# Mutating a nanobody against a Vibrio glycosyltransferase 2-like protein

The target was a glycosyltransferase 2-like domain-containing protein from Vibrio.

Target sequence (possibly a single domain): MKEILDDVVVALFTYNQDKYTKESILSIFNQTVWPRKLMIFDDGSSDCTEDVIKDTLKDKPIGLDVEVEISLKNSGLATQINKLRGKFSQTLIITQHCDDIAVPTRIEEQYRVWKSEQKPTLILSQFDYIDEDSNFVSP

Starting nanobody, numbered sequentially along the chain: EVQLVESGGGLVQTGGSLRLSCTASGSILRFNQMGWYRQVPGTQYELVAGIKSGGSTNYEDSVKGRFTISRDNAKNTLYLQMNSLKPEDTGMYYCAGLLLGTFKDSWGQGTQVTVSS

Computed backbone of the complex, before any changes:
Amino acid sequence: MKEILDDVVVALFTYNQDKYTKESILSIFNQTVWPRKLMIFDDGSSDCTEDVIKDTLKDKPIGLDVEVEISLKNSGLATQINKLRGKFSQTLIITQHCDDIAVPTRIEEQYRVWKSEQKPTLILSQFDYIDEDSNFVSP
Amino acid sequence: EVQLVESGGGLVQTGGSLRLSCTASGSILRFNQMGWYRQVPGTQYELVAGIKSGGSTNYEDSVKGRFTISRDNAKNTLYLQMNSLKPEDTGMYYCAGLLLGTFKDSWGQGTQVTVSS
Repeated sequence: MKEILDDVVVALFTYNQDKYTKESILSIFNQTVWPRKLMIFDDGSSDCTEDVIKDTLKDKPIGLDVEVEISLKNSGLATQINKLRGKFSQTLIITQHCDDIAVPTRIEEQYRVWKSEQKPTLILSQFDYIDEDSNFVSP
Repeated sequence: EVQLVESGGGLVQTGGSLRLSCTASGSILRFNQMGWYRQVPGTQYELVAGIKSGGSTNYEDSVKGRFTISRDNAKNTLYLQMNSLKPEDTGMYYCAGLLLGTFKDSWGQGTQVTVSS
């Protein structure tokens, strides 16, 4: 069972990506360290994405806490991210899109940086590939 | 919520056998997978043996051929038969399961196994 980082949460956002969602979830299962919680937010998918999430979670490793929220209708990524606001204190929140595959050391590396910066407050990471000017990088 | 309670741990000499039991407060068919985990103080938890709802099993390499995981659905009990015990099998043994529907873990409080030389 992998080391669990009590002050780290991963938020995975899904919408109409039934082809890629399984691999994205598995990439979190296969991290070198685990978050305290993996939260999966589906933004009201109309394809098989919800079924893919549920089927993939049958293989969830014991010891990794996972929470799933399925929205009734699409509200947009900003609304989904805002669900995290005020929910955690002194916690590193790592965000991931369902069509992104995290390298095995992603959580460990981001935690190392966050810890070294003195962290009395919540830090929200929105995307794995945001540049210094906050531009989104397409997968 | 389904509670898990382990029993059957104890002190045994090298080469001996123990049978661990894990009794659920409800139907064990509510678990998609169950398993036995062990921890030596100061170490990470190690999967010893697992069983999925379809009956497939998996074992840590160091226990293959010596340990057998099984379940009795009528008694809502998971078992670990441990044969040819070695001092390195010493540790706290935990029963755990992944609940269907919510995909939450359920853990017992553990039973101590001590293998003397």

All structures and outcomes described here were computed, and none was measured in an experiment.

## CDR3 along the target's helix and loop

The first mutant changed the binder's Leu98 to Phe and ranked lower than the starting design, which remained the incumbent, the best design so far. Leu98, in CDR3, had rested against Lys60 in a target loop, where a hydrocarbon side chain can meet the nonpolar stem of a lysine. The mutant could not be placed confidently on the target, so its contacts were unknown. A rigid ring may have fitted this spot less well than leucine.

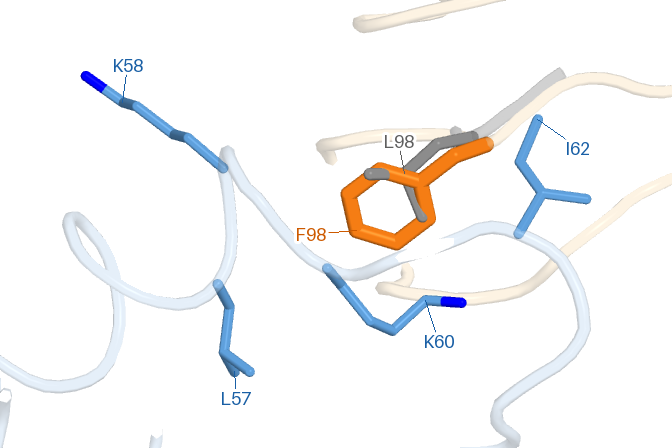
Leu98 to Phe near target Leu57, Lys58, Lys60 and Ile62, with the old side chain in gray, the new one in orange and target residues in blue. These views use one predicted model apiece and draw its polar contacts as dashes; the discussion ignores those that don't recur across predictions.

Changing Phe103 to Leu, also in CDR3, gave a poorer predicted binder. The phenylalanine had lain against Leu57 and Lys58 on a target helix. Leucine kept the hydrophobic character but offered a smaller surface with no flat face, which may have mattered, although the mutant's position on the target was too uncertain to tell.

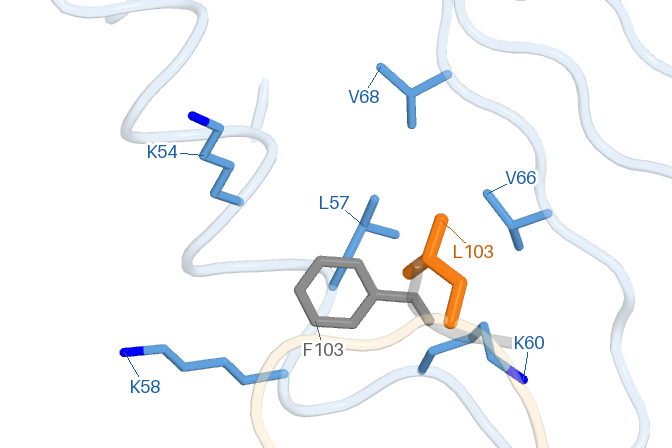
Phe103 to Leu, with target Lys54, Leu57, Lys58, Lys60, Val66 and Val68.

The Leu98 to Ala mutant ranked far worse than the incumbent. No reliable arrangement of the complex emerged. A lone methyl group was unlikely to reach the target's Lys60 as leucine had, suggesting that this position needed a longer side chain.

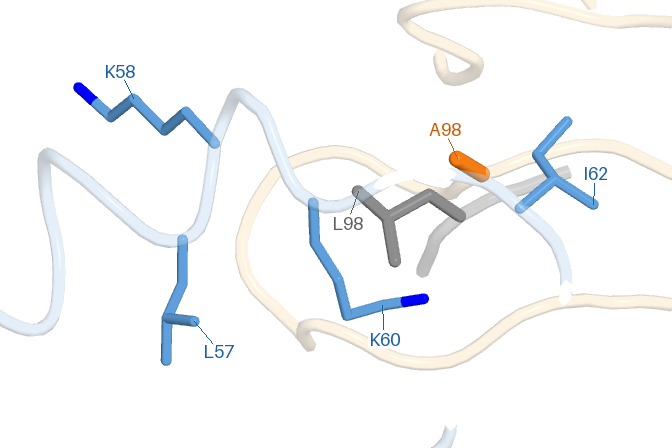
Leu98 to Ala, with target Leu57, Lys58, Lys60 and Ile62.

Mutating Gly97 to Asp in CDR3 was predicted to weaken binding greatly. The glycine had only grazed the target's Ile62, a loop residue surrounded by the binder's Tyr37, Ala96, Asp105 and Trp107. The mutant's binding mode was unresolved, but adding bulk and charge beside this largely nonpolar contact, or losing glycine's backbone freedom, could have been costly.

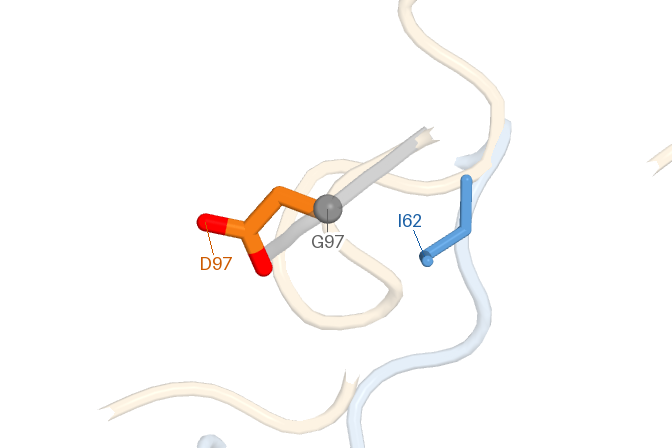
Gly97 to Asp, overlaid on the earlier design's pose beside target Ile62.

With Phe103 changed to Met, the design ranked far lower. Again the prediction settled on no dependable placement. Methionine is hydrophobic but slender and flexible, and like leucine it may have been unable to replace the broad ring against the target's Leu57 and Lys58.

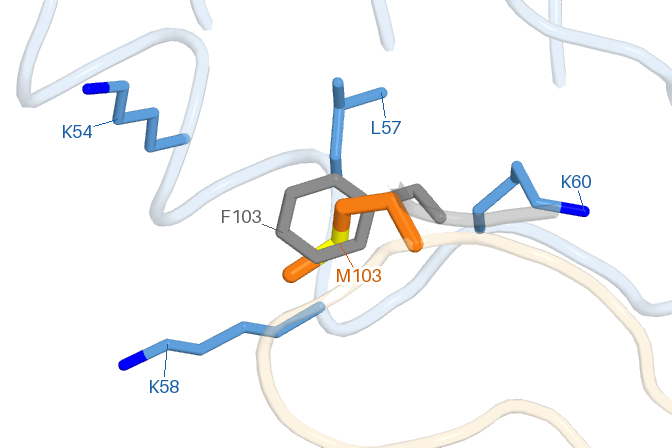
Phe103 to Met, with target Lys54, Leu57, Lys58 and Lys60.

Asp105 to Lys, a charge reversal in CDR3, produced a much poorer predicted binder. The aspartate had formed a salt bridge with the target's Lys60, touched Ile62 and hydrogen-bonded to the backbone of Gly63. The mutant's contacts could not be read with confidence, but lysine would have put a positive charge beside Lys60 and could not have accepted a backbone hydrogen bond.

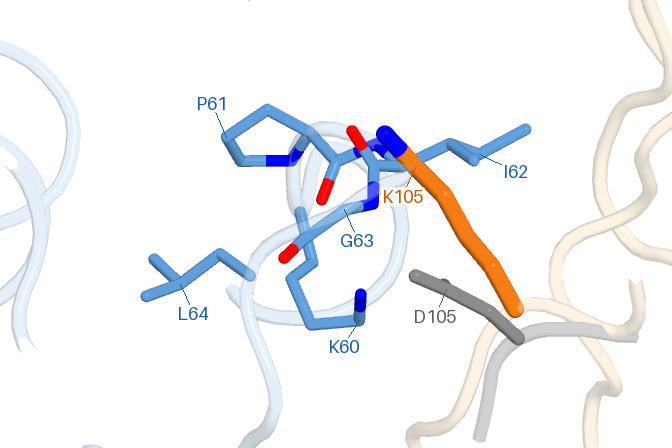
Asp105 to Lys, overlaid on the earlier design's pose along target residues Lys60 to Leu64.

The next CDR3 mutant, Leu99 to Asp, ranked higher and became the incumbent. Neither side chain made lasting contact with the target. Elsewhere, the binder's Leu100 came to rest against target Lys58, while its Lys52 lost a salt bridge with target Asp59. The effect was probably indirect: aspartate may have altered the shape of CDR3 or complemented this lysine-rich stretch of the target from a distance.

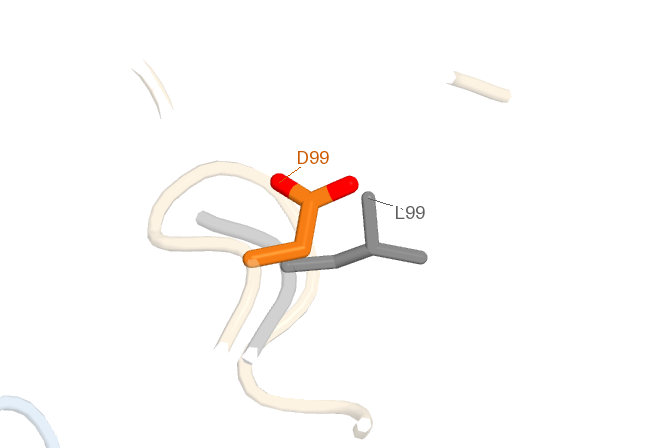
Leu99 to Asp, with no target residue close enough to be drawn.

## CDR1 and CDR3 around the target's Lys60 and Ile62

Mutating Met34 to Arg in CDR1 was predicted to strengthen binding, and the mutation was carried forward alongside Asp99. Methionine had not engaged the target consistently, whereas arginine lay against Asp59 and Ile62 and hydrogen-bonded to the backbone of Lys60. Its long stem and hydrogen-donating tip plausibly suited this mix of nonpolar surface and backbone carbonyls.

The surrounding contacts shifted too. Ser53 in the binder's CDR2 gained hydrogen bonds to target Asp59 through both backbone and side chain. The binder's Asn32 and Gln33 lost bonds to the backbone of target Lys58 and Lys60, respectively, and Phe103 moved off Lys58.

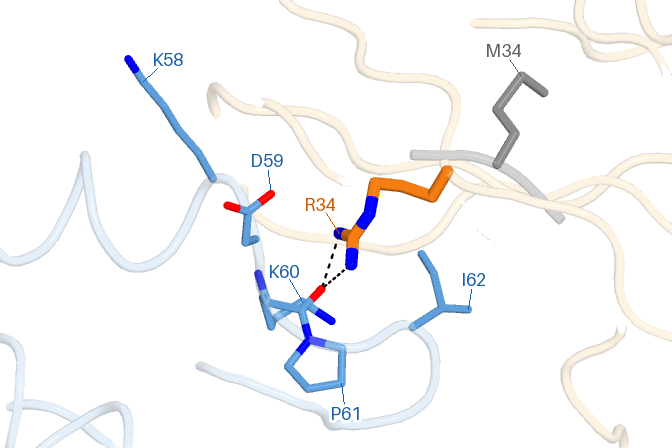
Met34 to Arg, with target residues Lys58 to Ile62.

The Ala96 to Tyr mutant, altered at the base of CDR3, ranked far below the new incumbent. Both alanine and tyrosine touched the target's Ile62, but in the mutant the binder's Arg34 no longer did. The large ring reached no additional target residue and probably crowded a site that a methyl group already filled adequately.

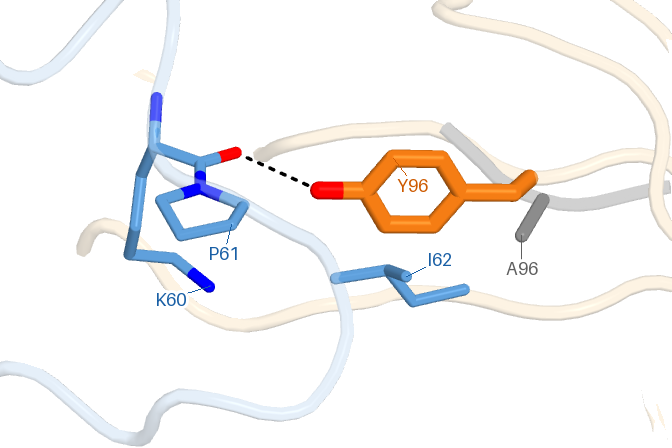
Ala96 to Tyr, with target Lys60, Pro61 and Ile62.

Phe103 to Ile ranked worse. In the incumbent, the ring lay against the target's Lys54 and Leu57; isoleucine kept Leu57 but exchanged Lys54 for Lys60. The binder's Arg34 lost its hold on target Asp59, Lys60 and Ile62, while Asn32 and Gln33 bonded to the backbone of target Lys58 and Asp59. Together with the leucine and methionine mutants, this suggested that the helix favored an aromatic ring over hydrophobicity alone.

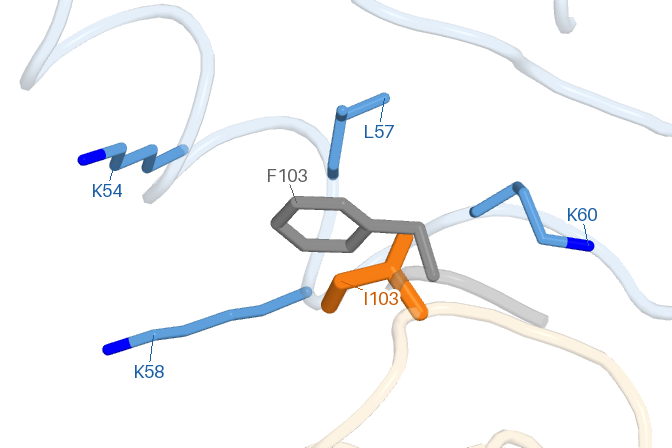
Phe103 to Ile, with target Lys54, Leu57, Lys58 and Lys60.

Changing Leu98 to Tyr yielded a poorer predicted binder. Tyrosine retained the contact with target Lys60 and also reached Ile62, the binder's Asn32 bonded to the backbone of target Lys58, and its Lys52 met target Asp59. However, Phe103 left the target's Lys54, and the binder's Lys104 lost both its salt bridge with target Asp65 and its hydrogen bond to the backbone of Val66. The ring appeared to fit only by displacing the rest of CDR3, consistent with the result for phenylalanine here.

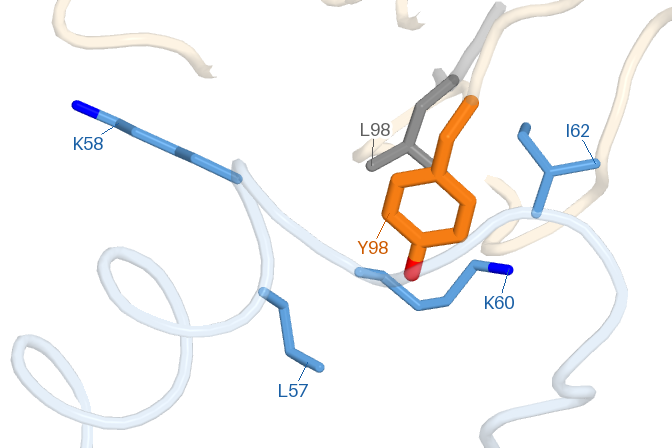
Leu98 to Tyr, with target Leu57, Lys58, Lys60 and Ile62.

Arg34 to Asn was predicted to weaken binding. Asparagine kept none of arginine's contacts with target Asp59, Lys60 and Ile62, and the binder's Ser53 lost its bonds to Asp59. The earlier contacts of the binder's Asn32, Gln33 and Phe103 with target Lys58 and Lys60 returned, apparently without compensating. Asparagine was polar but short, and methionine had been long but nonpolar, so the position seemed to need both reach and hydrogen-bond donors.

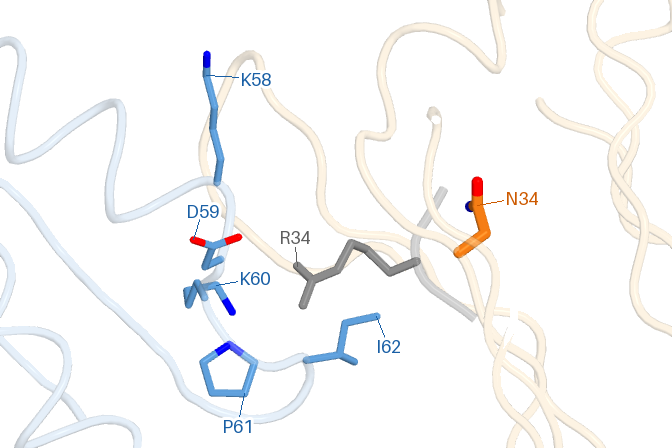
Arg34 to Asn, with target residues Lys58 to Ile62.

## CDR2 and CDR3 at the end of the target's helix

The CDR2 mutant Lys52 to Trp ranked lower than the incumbent. Lysine had by then only skimmed the target's Asp59, whereas tryptophan pressed against it, and the binder's Gln44 picked up a contact with target Met1. These gains did not explain the outcome. One possibility was that covering a carboxylate with a large ring, while removing a nearby positive charge, was a poor exchange.

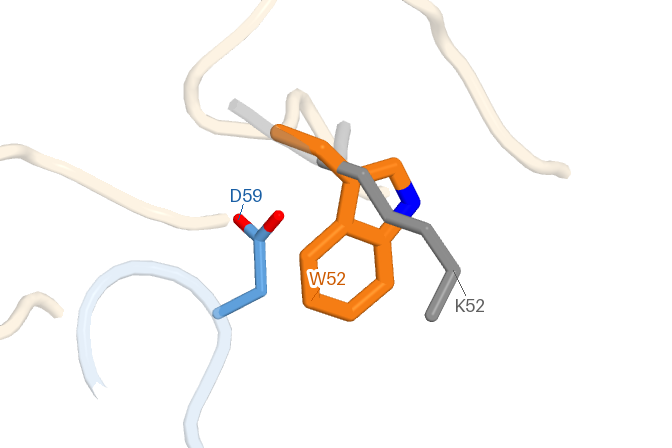
Lys52 to Trp, with target Asp59.

Leu100 to Asp in CDR3 ranked far worse. Leucine had lain against the target's Lys58, and aspartate scarcely reached it, forming no salt bridge despite the opposite charge. The binder's Arg34 also lost its contacts with target Asp59, Lys60 and Ile62, as Asn32 and Gln33 bonded to the target backbone instead. Lys58 thus seemed to serve as a nonpolar surface, and the substitution that had helped at neighboring position 99 did not transfer.

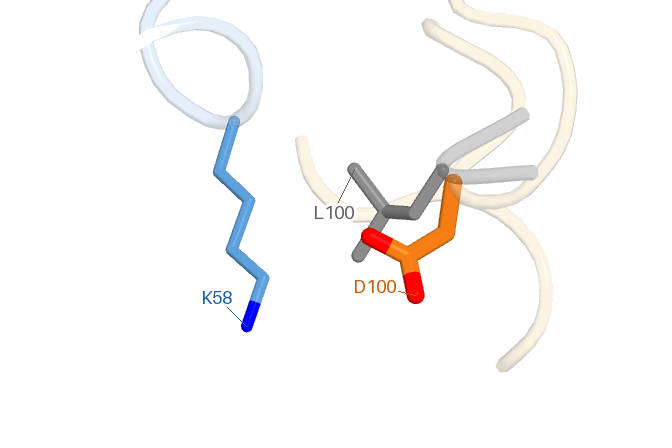
Leu100 to Asp, with target Lys58.

Replacing Ser53 with Gln made the design a poorer predicted binder. Serine had hydrogen-bonded to the target's Asp59 through its backbone and its hydroxyl, whereas glutamine held no persistent contact. Although glutamine can also donate hydrogen bonds, its amide probably sat too far from the main chain to reproduce this close grip.

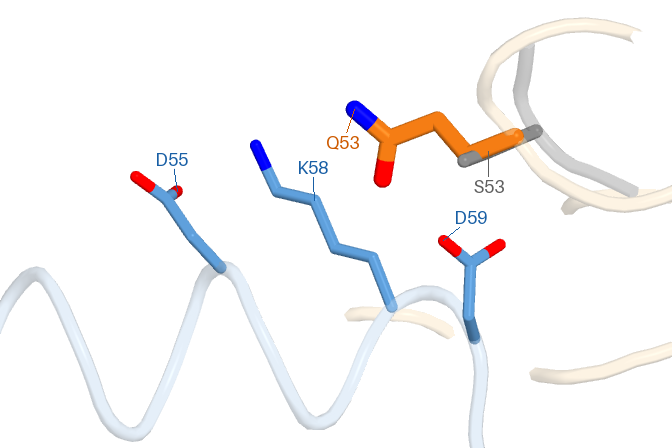
Ser53 to Gln, with target Asp55, Lys58 and Asp59.

## The CDR3 stem beside the target's loop

The Gly97 to Thr mutant ranked below the incumbent. Threonine, like glycine, only brushed the target's Ile62, and the sole other change was a hydrogen bond from the binder's Asn32 to the backbone of target Lys58. The contacts did not account for the decline. Since aspartate had also ranked lower here, CDR3 may have depended on glycine's small size or flexibility.

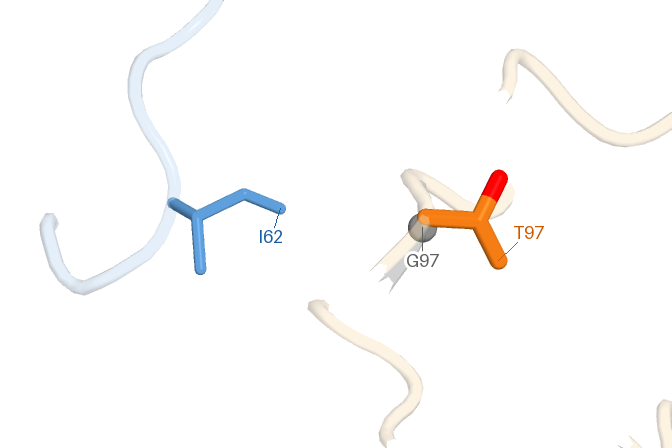
Gly97 to Thr, with target Ile62.

Leu98 to Met ranked better and was adopted as the incumbent. Methionine kept leucine's contact with the target's Lys60 and extended to Lys58, while the binder's Phe103 gained a contact with Val68 on a target strand. A long, unbranched side chain could plausibly follow both lysine stems, where alanine was too short and the aromatic rings too bulky or rigid.

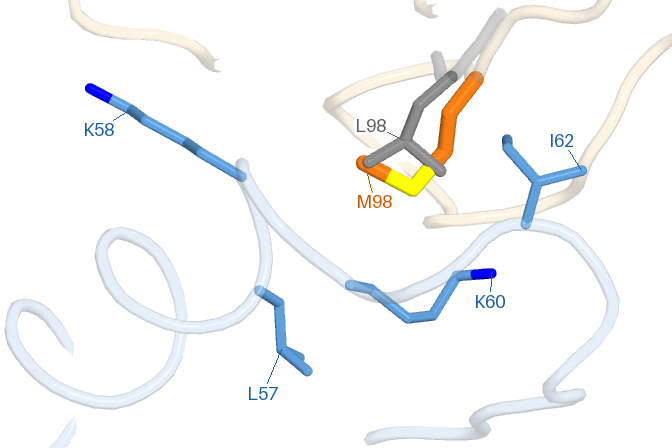
Leu98 to Met, with target Leu57, Lys58, Lys60 and Ile62.

## The resulting interface

The best design overall carried Met34 to Arg, Leu98 to Met and Leu99 to Asp. It ranked far higher than the starting nanobody, and its interface was predicted with confidence.

Final sequence: EVQLVESGGGLVQTGGSLRLSCTASGSILRFNQRGWYRQVPGTQYELVAGIKSGGSTNYEDSVKGRFTISRDNAKNTLYLQMNSLKPEDTGMYYCAGMDLGTFKDSWGQGTQVTVSS

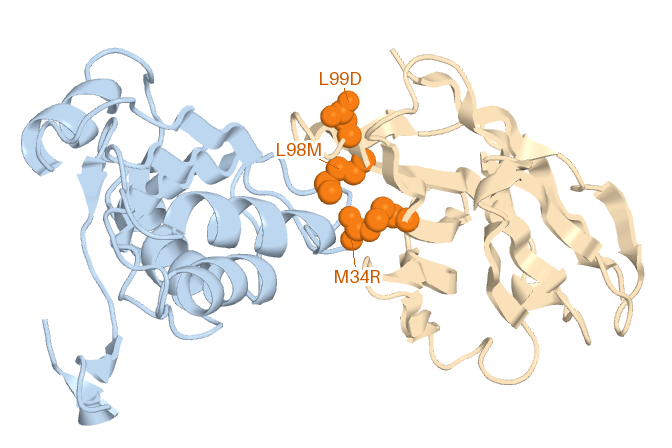
The whole final complex, with the target in pale blue, the binder in pale orange and the side chains that differ from the start as orange spheres.

The predictions favored a binder that gripped the target's helix from Lys54 to Asp59 and the loop that follows it. The target's Ile62 was enclosed by the binder's Arg34, Tyr37, Ala96, Asp105 and Trp107, with small residues preferred at positions 96 and 97. The target's lysines were engaged largely through nonpolar contact, favoring flexible Met98 against Lys58 and Lys60, Leu100 against Lys58, and aromatic Phe103 against Lys54, Leu57 and Val68.

The favored polar residues were a long hydrogen-bond donor, Arg34, for the backbone of target Asp59 and Lys60; a short one, Ser53, for Asp59; and acidic Asp105 for Lys60 and the Gly63 backbone. Asp99 was preferred to leucine without any steady contact of its own. The binder's Lys104 paired with target Asp65, and its framework residue Tyr45 held target Met1, but neither was tested by mutation.

The predictions disfavored added bulk at binder positions 96 and 97, a ring or alanine at 98, and aliphatic replacements at 103. They also went against asparagine at 34, tryptophan at 52, glutamine at 53, aspartate at 100 and a positive charge at 105.